# Designing a minibinder for Granulicella ATP10 protein

Target, the ATP10 protein from Granulicella: MFRTLTHLVCAASLLSAFALPAQSIPAVHTEALAGNQVNLPDDLHGHTAILVIGFSRGSQDEVAAWGKRLAADYNGSPTVQYYELAMLASVPRPLRGFVTRSMKKSVPERAHAHFLPIITGEDAWRALARYKGGDSAYLLVVDSTGTVRWQTQGPATDGTAQELRRHLP

Starting binder: MTLNELVDQLFPFLKYSKDSERGRRRFRRRLKRIRRELAGDPEAAEERAFINAILDYISALDAAAAQ

Computed backbone of the complex, before any changes:
Amino acid sequence: MFRTLTHLVCAASLLSAFALPAQSIPAVHTEALAGNQVNLPDDLHGHTAILVIGFSRGSQDEVAAWGKRLAADYNGSPTVQYYELAMLASVPRPLRGFVTRSMKKSVPERAHAHFLPIITGEDAWRALARYKGGDSAYLLVVDSTGTVRWQTQGPATDGTAQELRRHLP
Amino acid sequence: MTLNELVDQLFPFLKYSKDSERGRRRFRRRLKRIRRELAGDPEAAEERAFINAILDYISALDAAAAQ
């Protein structure tokens, strides 16, 4: 009786069903364009955060469109903060100051306190955002402890803004 | 040309040119031409500084490739 019932190797597949732990943002310690220090998630102080992330120079318009909409919808919100993150790790170090000064000229001044240059951790940010290349804006909804609750990408429209609201408190 | 226009124009070109000696040589010629066009303009000091910073970065890449 040498029939192998090799179909019982399903145990390894069941072990792969363990849920991955909830993902947290990398700690942020940076100076926003306005010169204010920002430390995330510590500065959230119980607020939910919307993070709009630009991974490329070509994402500027979509990030700015989201920034404008978020300012209109959530400025002064008692429960929601928002930040715009520009990933600068791909910019050669000697050129980063020029890129930062360029951003100060192009970003509306009222957004400068919420606009964060990010130098480190870009691989982690790409994984959290499910980055696919190209020039889309990427969004994360993050709870007050820095845990990612929702992710999307693409342009700011009435439809995408309404979907975003469904994932906020 | 403003700093914003230079950043927008030159960064994509740098990205594609920096990894080969021929690309870096061609980009260096373009940067020197732009620097010449900005020479003597007192309102282009930051723009000239940016061009010089890119040229220095390309020179550092040439030195690294020679090792």

Every structure and binding outcome here is predicted rather than measured.

## Phenylalanine 50 to tryptophan

Problem: In the starting design, our first baseline, Phe50 rests against target Leu95 and Phe98. Does predicted binding survive this change intact?

Solution: No, it weakens sharply, and no reliable bound arrangement emerges. The larger ring probably does not fit.

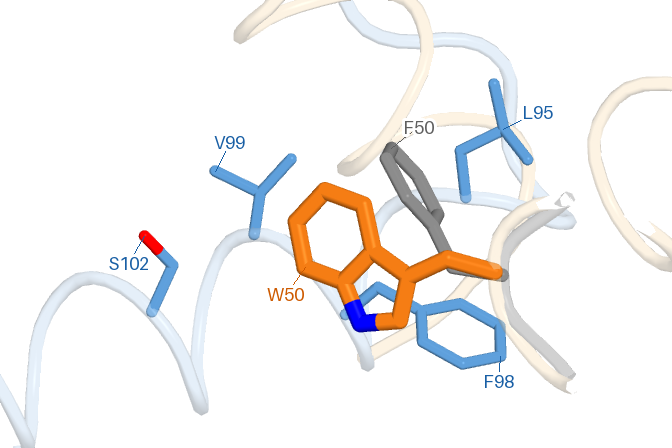
Phenylalanine 50 (gray) to tryptophan (orange), overlaid on the earlier pose, with target Leu95, Phe98, Val99 and Ser102 in blue. Throughout, dashed lines are the polar contacts of just the one model drawn; the text goes by what most predictions agree on, which may be fewer bonds.

## Leucine 3 to tyrosine, leucine 14 to isoleucine

Problem: Binder Leu3 touches target Phe98, Arg101 and Ser102, while Leu14 grazes target Leu95. Would these changes make the binder better?

Solution: Probably, yes, and this variant becomes the baseline. Tyr3 hydrogen-bonds to the backbone of target Phe98 and reaches Lys105, while Ile14 meets target Pro92 and Leu95. Either change could help by covering more surface.

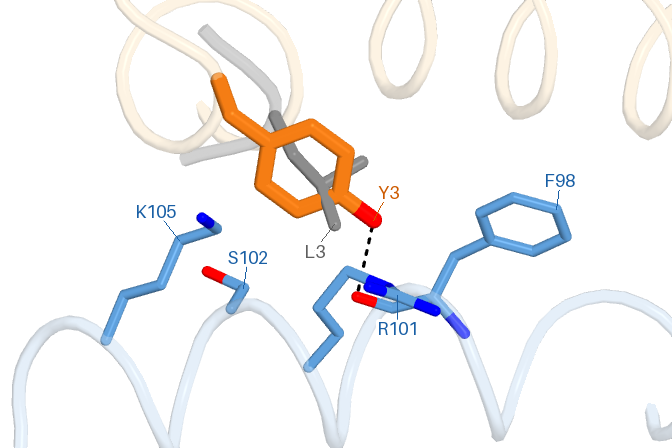
Leucine 3 to tyrosine, with target Phe98, Arg101, Ser102 and Lys105.

## Asparagine 4 to glutamine, proline 12 to alanine

Problem: Binder Asn4 hydrogen-bonds to target Ser102, while Pro12 has no lasting target contact. Is this version predicted to bind better than the baseline?

Solution: Yes, and both changes carry forward. Gln4 bonds to target Arg57 as well as Ser102, and binder Leu10 now meets target Leu95. Glutamine's reach may help, as may removing a proline from the first helix.

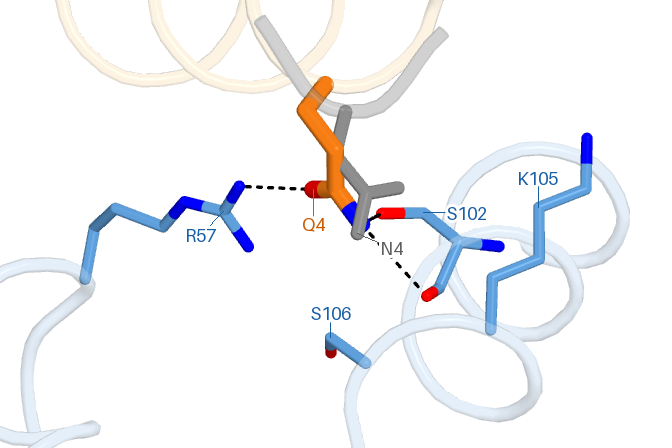
Asparagine 4 to glutamine, with target Arg57 and Ser102.

## Aspartate 8 to glutamine, tyrosine 57 to serine

Problem: Binder Asp8 forms a salt bridge with target Arg57, and binder Tyr57 covers target Pro92 and Leu95. Does predicted binding survive both changes?

Solution: No, it falls steeply, with no dependable model of the complex. Losing the charge pair, the ring's nonpolar cover, or both could be responsible.

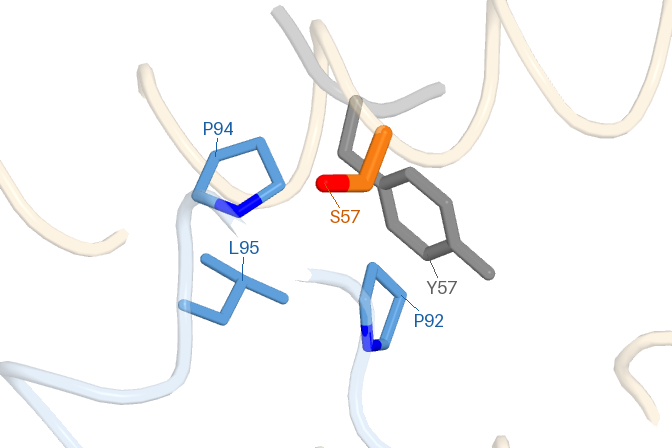
Tyrosine 57 to serine, with target Pro92, Pro94 and Leu95.

## Tyrosine 3 to phenylalanine

Problem: Binder Tyr3 lies against target Phe98 and Ser102, hydrogen-bonding to Arg101 and the Phe98 backbone. Would removing its hydroxyl improve the binder?

Solution: Probably not; it looks about the same, so tyrosine stays. Phe3 loses the hydrogen bonds but keeps the packing, suggesting that the ring matters most.

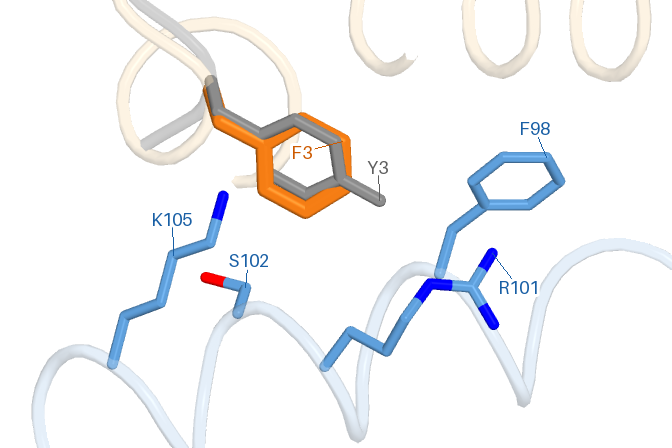
Tyrosine 3 to phenylalanine, with target Phe98, Arg101 and Ser102.

## Valine 7 to glutamine, glutamate 46 to tyrosine

Problem: Binder Val7 touches target Arg57, and Glu46 forms a salt bridge with target Lys105. Is this variant expected to beat the baseline?

Solution: No, it looks far poorer. Gln7 adds contact with target Val99 and a hydrogen bond to Ser102, while Tyr46 leans on target Arg101. The lost salt bridge or a partly buried amide may outweigh these gains.

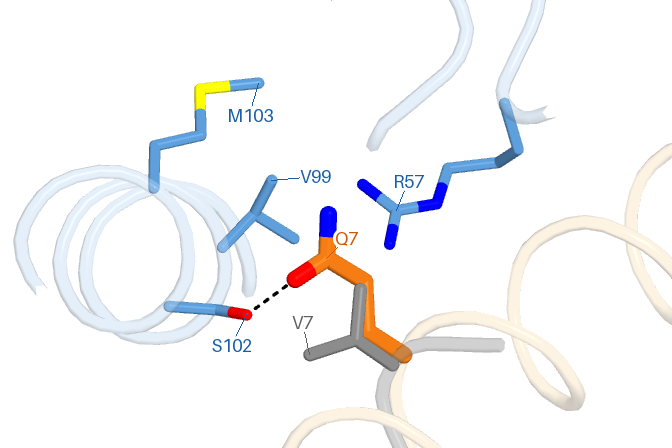
Valine 7 to glutamine, with target Arg57, Val99 and Ser102.

## Phenylalanine 11 to leucine, tyrosine 57 to aspartate

Problem: Binder Phe11 contacts target Arg57, Val91 and Val99, while binder Tyr57 covers target Pro92 and Leu95. Does modelled binding withstand these changes?

Solution: No, it weakens greatly, and the binder's placement becomes uncertain. Removing two rings and putting a charge beside nonpolar residues may both hurt.

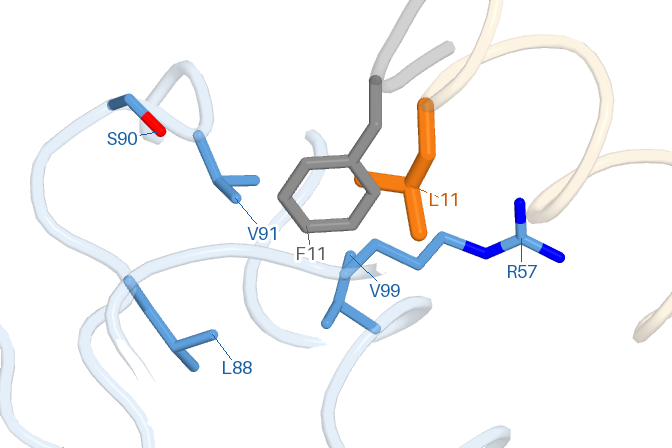
Phenylalanine 11 to leucine, with target Arg57, Val91 and Val99.

## Aspartate 56 to alanine

Problem: Binder Asp56, in the third helix, makes no consistent target contact. Would alanine make the binder better?

Solution: Probably not; it looks unchanged, and the baseline stands. Ala56 does not engage the target either, which likely explains the tie.

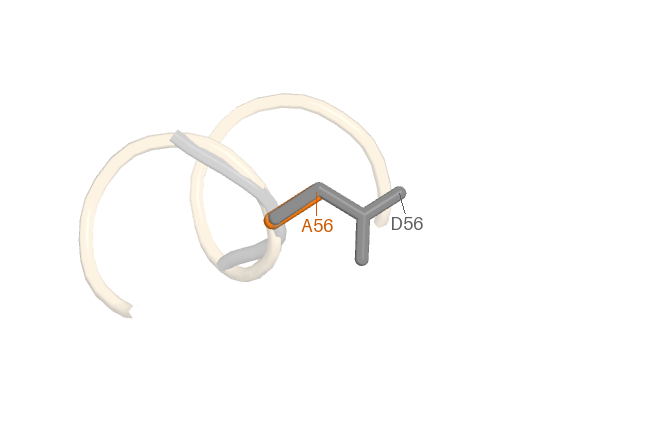
Aspartate 56 to alanine, with no target residue near enough to show.

## Isoleucine 14 to glutamine

Problem: In the current baseline, Ile14 touches Ser90 in a target loop. Is the glutamine version predicted to be the better binder?

Solution: No, it looks poorer, although Gln14 hydrogen-bonds to the backbone of target Ser90 and touches Pro92. That bond may not repay the cost of stripping water from the amide.

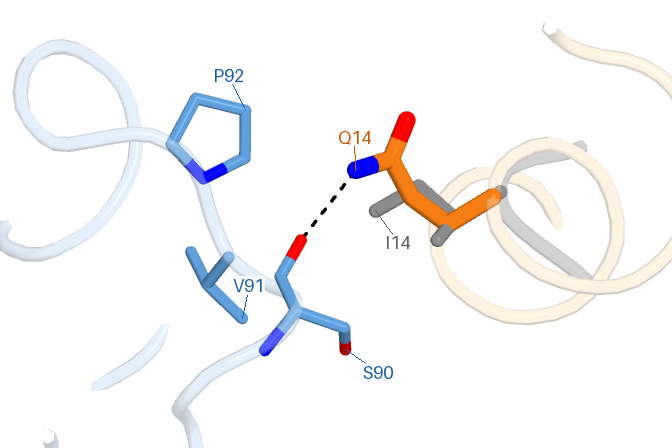
Isoleucine 14 to glutamine, with target Ser90, Val91 and Pro92.

## Alanine 53 to tryptophan, tyrosine 57 to valine

Problem: Binder Ala53 sits against target Phe98, and Tyr57 against target Pro92 and Leu95. Does predicted binding come through intact?

Solution: No, it drops sharply, leaving no trustworthy bound structure. Tryptophan may crowd the interface, or valine may cover too little of it.

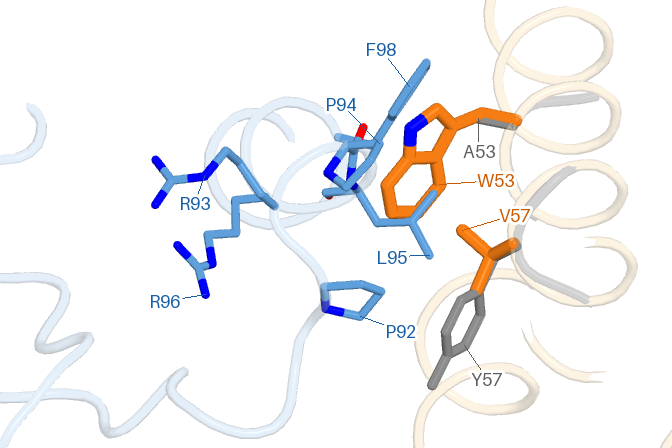
Alanine 53 to tryptophan and tyrosine 57 to valine, overlaid on the earlier pose, with target Pro92, Leu95 and Phe98.

## Glutamine 4 to tyrosine, phenylalanine 11 to leucine

Problem: Binder Gln4 hydrogen-bonds to target Arg57 and Ser102, while Phe11 contacts target Arg57, Val91 and Val99. Would this pair improve the binder?

Solution: Probably not; it looks worse. Tyr4 touches target Ser102 and Lys105 without those bonds, and Leu11 only brushes target Arg57 and Val91. Either loss could explain the decline.

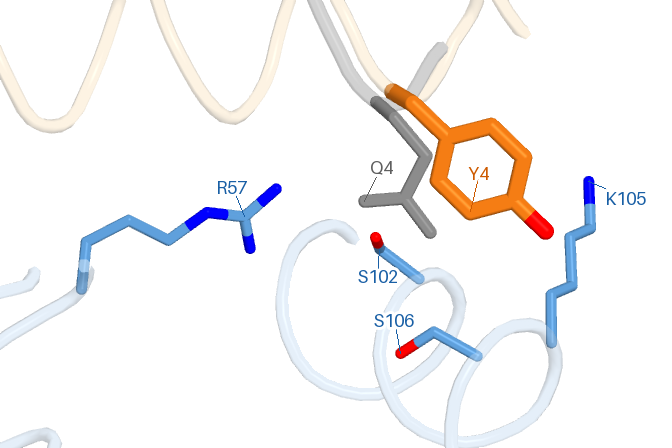
Glutamine 4 to tyrosine, with target Arg57, Ser102 and Lys105.

## Aspartate 8 to leucine, leucine 10 to histidine

Problem: Binder Asp8 pairs with target Arg57, and Leu10 rests on target Leu95. Is this variant expected to bind better than the baseline?

Solution: No, it looks much poorer. Leu8 touches target Arg57 but cannot balance its charge, and His10 merely skims target Leu95 and its nonpolar neighbours. Both swaps plausibly mismatch the surface they face.

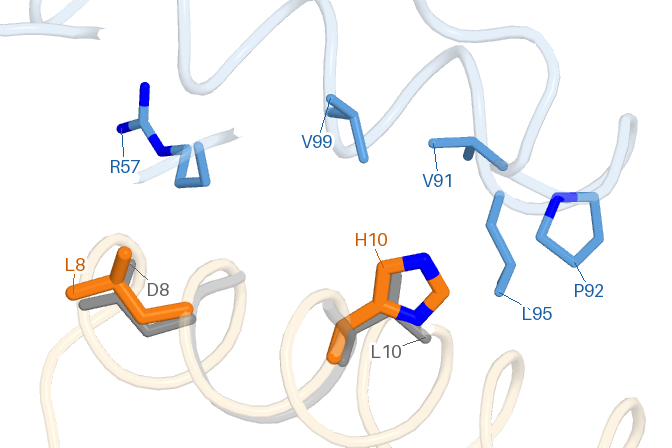
Aspartate 8 to leucine and leucine 10 to histidine, with target Arg57 and Leu95.

## Glutamine 4 to leucine, tyrosine 57 to isoleucine

Problem: Binder Gln4 bonds to target Arg57 and Ser102, while binder Tyr57 covers target Pro92 and Leu95. Does computed binding hold up after these changes?

Solution: No, it weakens. Ile57 keeps both contacts and adds target Pro94, while Leu4 touches target Ser102 without hydrogen bonds. Those missing bonds are a plausible cause, though the lost ring may also matter.

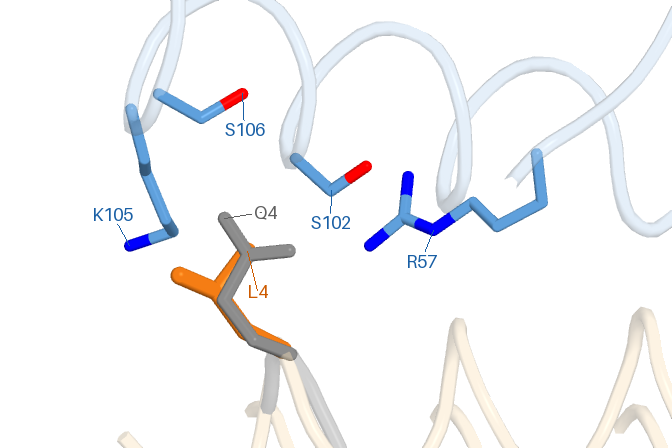
Glutamine 4 to leucine, with target Arg57 and Ser102.

## Phenylalanine 50 to tyrosine

Problem: Binder Phe50 now rests on target Phe98. Would adding a hydroxyl make the binder better?

Solution: Probably not; it looks far worse. Tyr50 touches target Leu95 and Phe98, so the contacts do not explain the drop. The hydroxyl may be poorly tolerated in a tight, nonpolar space.

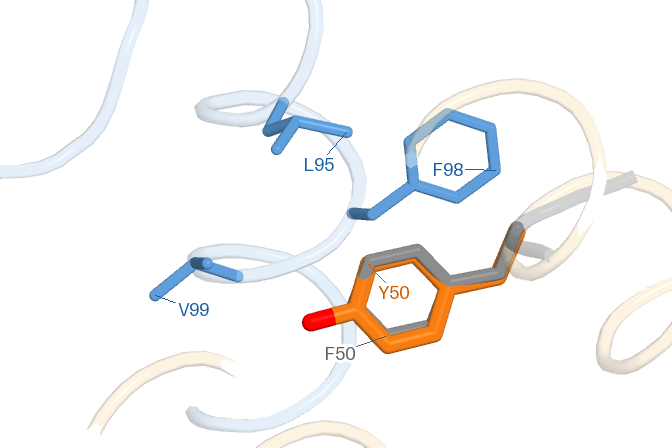
Phenylalanine 50 to tyrosine, with target Leu95, Phe98 and Val99.

## Glutamine 4 to arginine, leucine 10 to proline

Problem: Binder Gln4 bonds to target Arg57 and Ser102, and Leu10 meets target Leu95. Is this version predicted to outdo the baseline?

Solution: No, it looks much poorer and cannot be placed reliably. Proline probably disrupts the first helix, and the new arginine may repel target Arg57 and Lys105.

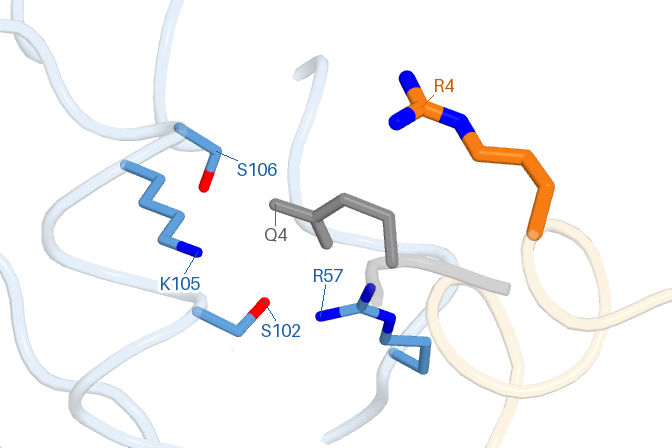
Glutamine 4 to arginine, overlaid on the earlier pose, with target Arg57, Ser102 and Lys105.

## Glutamine 4 to aspartate

Problem: Binder Gln4 hydrogen-bonds to target Arg57 and to both the side chain and backbone of Ser102. Does predicted binding survive this change?

Solution: Yes, essentially intact, though the baseline keeps glutamine. Asp4 retains the bond to target Ser102's side chain. Its negative charge may offset the lost bonds in these positive surroundings.

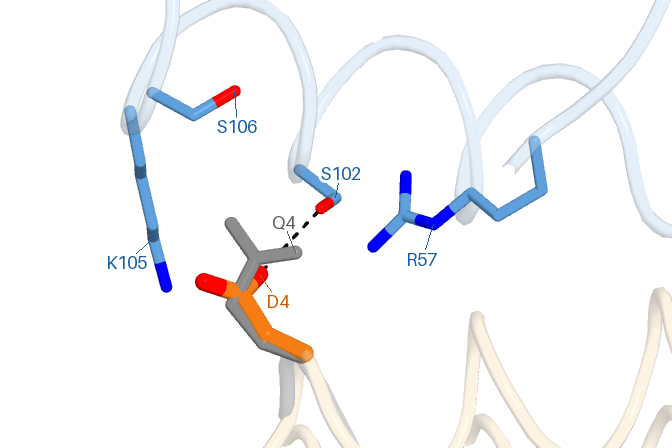
Glutamine 4 to aspartate, with target Arg57, Ser102 and Lys105.

## Phenylalanine 50 to leucine

Problem: Binder Phe50 lies against target Phe98. Would leucine make the binder better?

Solution: Probably, yes, and this variant becomes the baseline. Leu50 still meets target Phe98, while binder Tyr3 gains packing against target Arg101 and Lys105, and Gln4 against target Ser102. A smaller side chain may let the binder settle more snugly, consistent with the poor showing of tryptophan and tyrosine here.

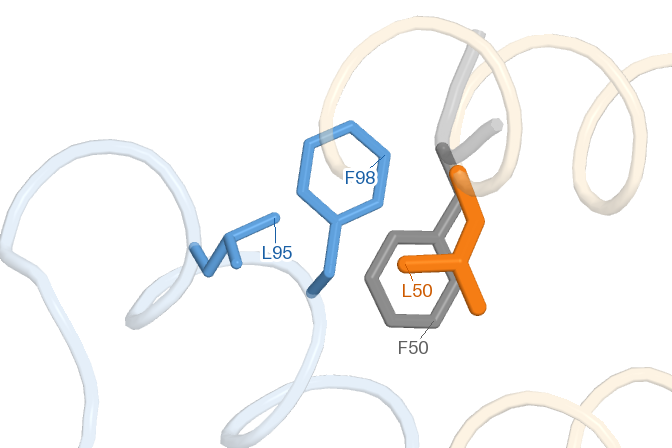
Phenylalanine 50 to leucine, with target Leu95 and Phe98.

## Alanine 49 to glutamate

Problem: Binder Ala49 touches target Phe98. Is the glutamate version expected to bind better than the baseline?

Solution: No, they look on par, so alanine stays. Glu49 keeps that contact and adds a salt bridge to target Arg101, perhaps too exposed to water to contribute much.

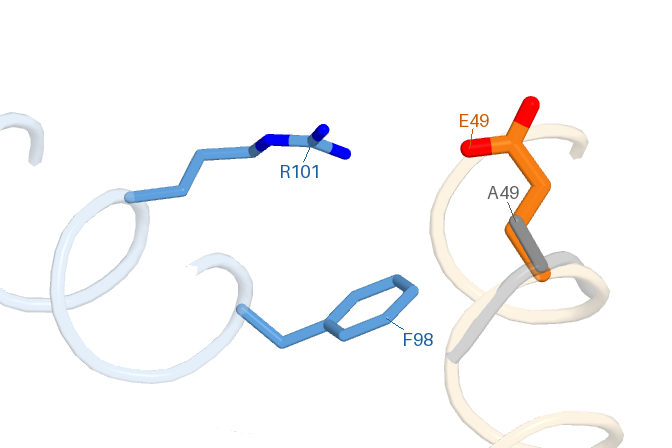
Alanine 49 to glutamate, with target Phe98 and Arg101.

## What this target wants from a binder

The best design overall: MTYQELVDQLFAFIKYSKDSERGRRRFRRRLKRIRRELAGDPEAAEERALINAILDYISALDAAAAQ

It combines leucine 3 to tyrosine, asparagine 4 to glutamine, proline 12 to alanine, leucine 14 to isoleucine and phenylalanine 50 to leucine. It is predicted to bind far better than the start, with a confidently modelled interface.

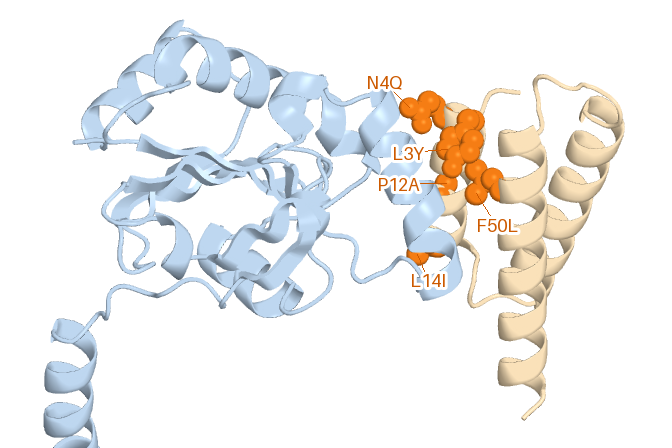
The final complex, with the target pale blue, the binder pale orange and changed side chains as orange spheres.

The predictions favor nonpolar cover for target Val91, Pro92, Leu95, Phe98 and Val99. The binder supplies it through Leu10 and Phe11 on its first helix and Ala49, Leu50, Ala53, Ile54 and Tyr57 on its third. Single changes favor leucine over aromatic rings at position 50 and isoleucine over glutamine at 14, while tyrosine and phenylalanine serve similarly at 3.

Around that patch, the favored designs offer target Ser102 a hydrogen-bonding partner, glutamine or aspartate, at binder position 4. They also set Val7 and Asp8 against target Arg57, and Glu46 against target Arg101 and Lys105. An extra salt bridge from position 49 brings no clear gain.

The predictions argue most directly against tryptophan or tyrosine at binder position 50. Paired changes, whose effects cannot be separated, also caution against shrinking Phe11 or Tyr57, enlarging Ala53, removing the charges at 8 or 46, placing polar residues at 7 or 10, and putting proline in the first helix.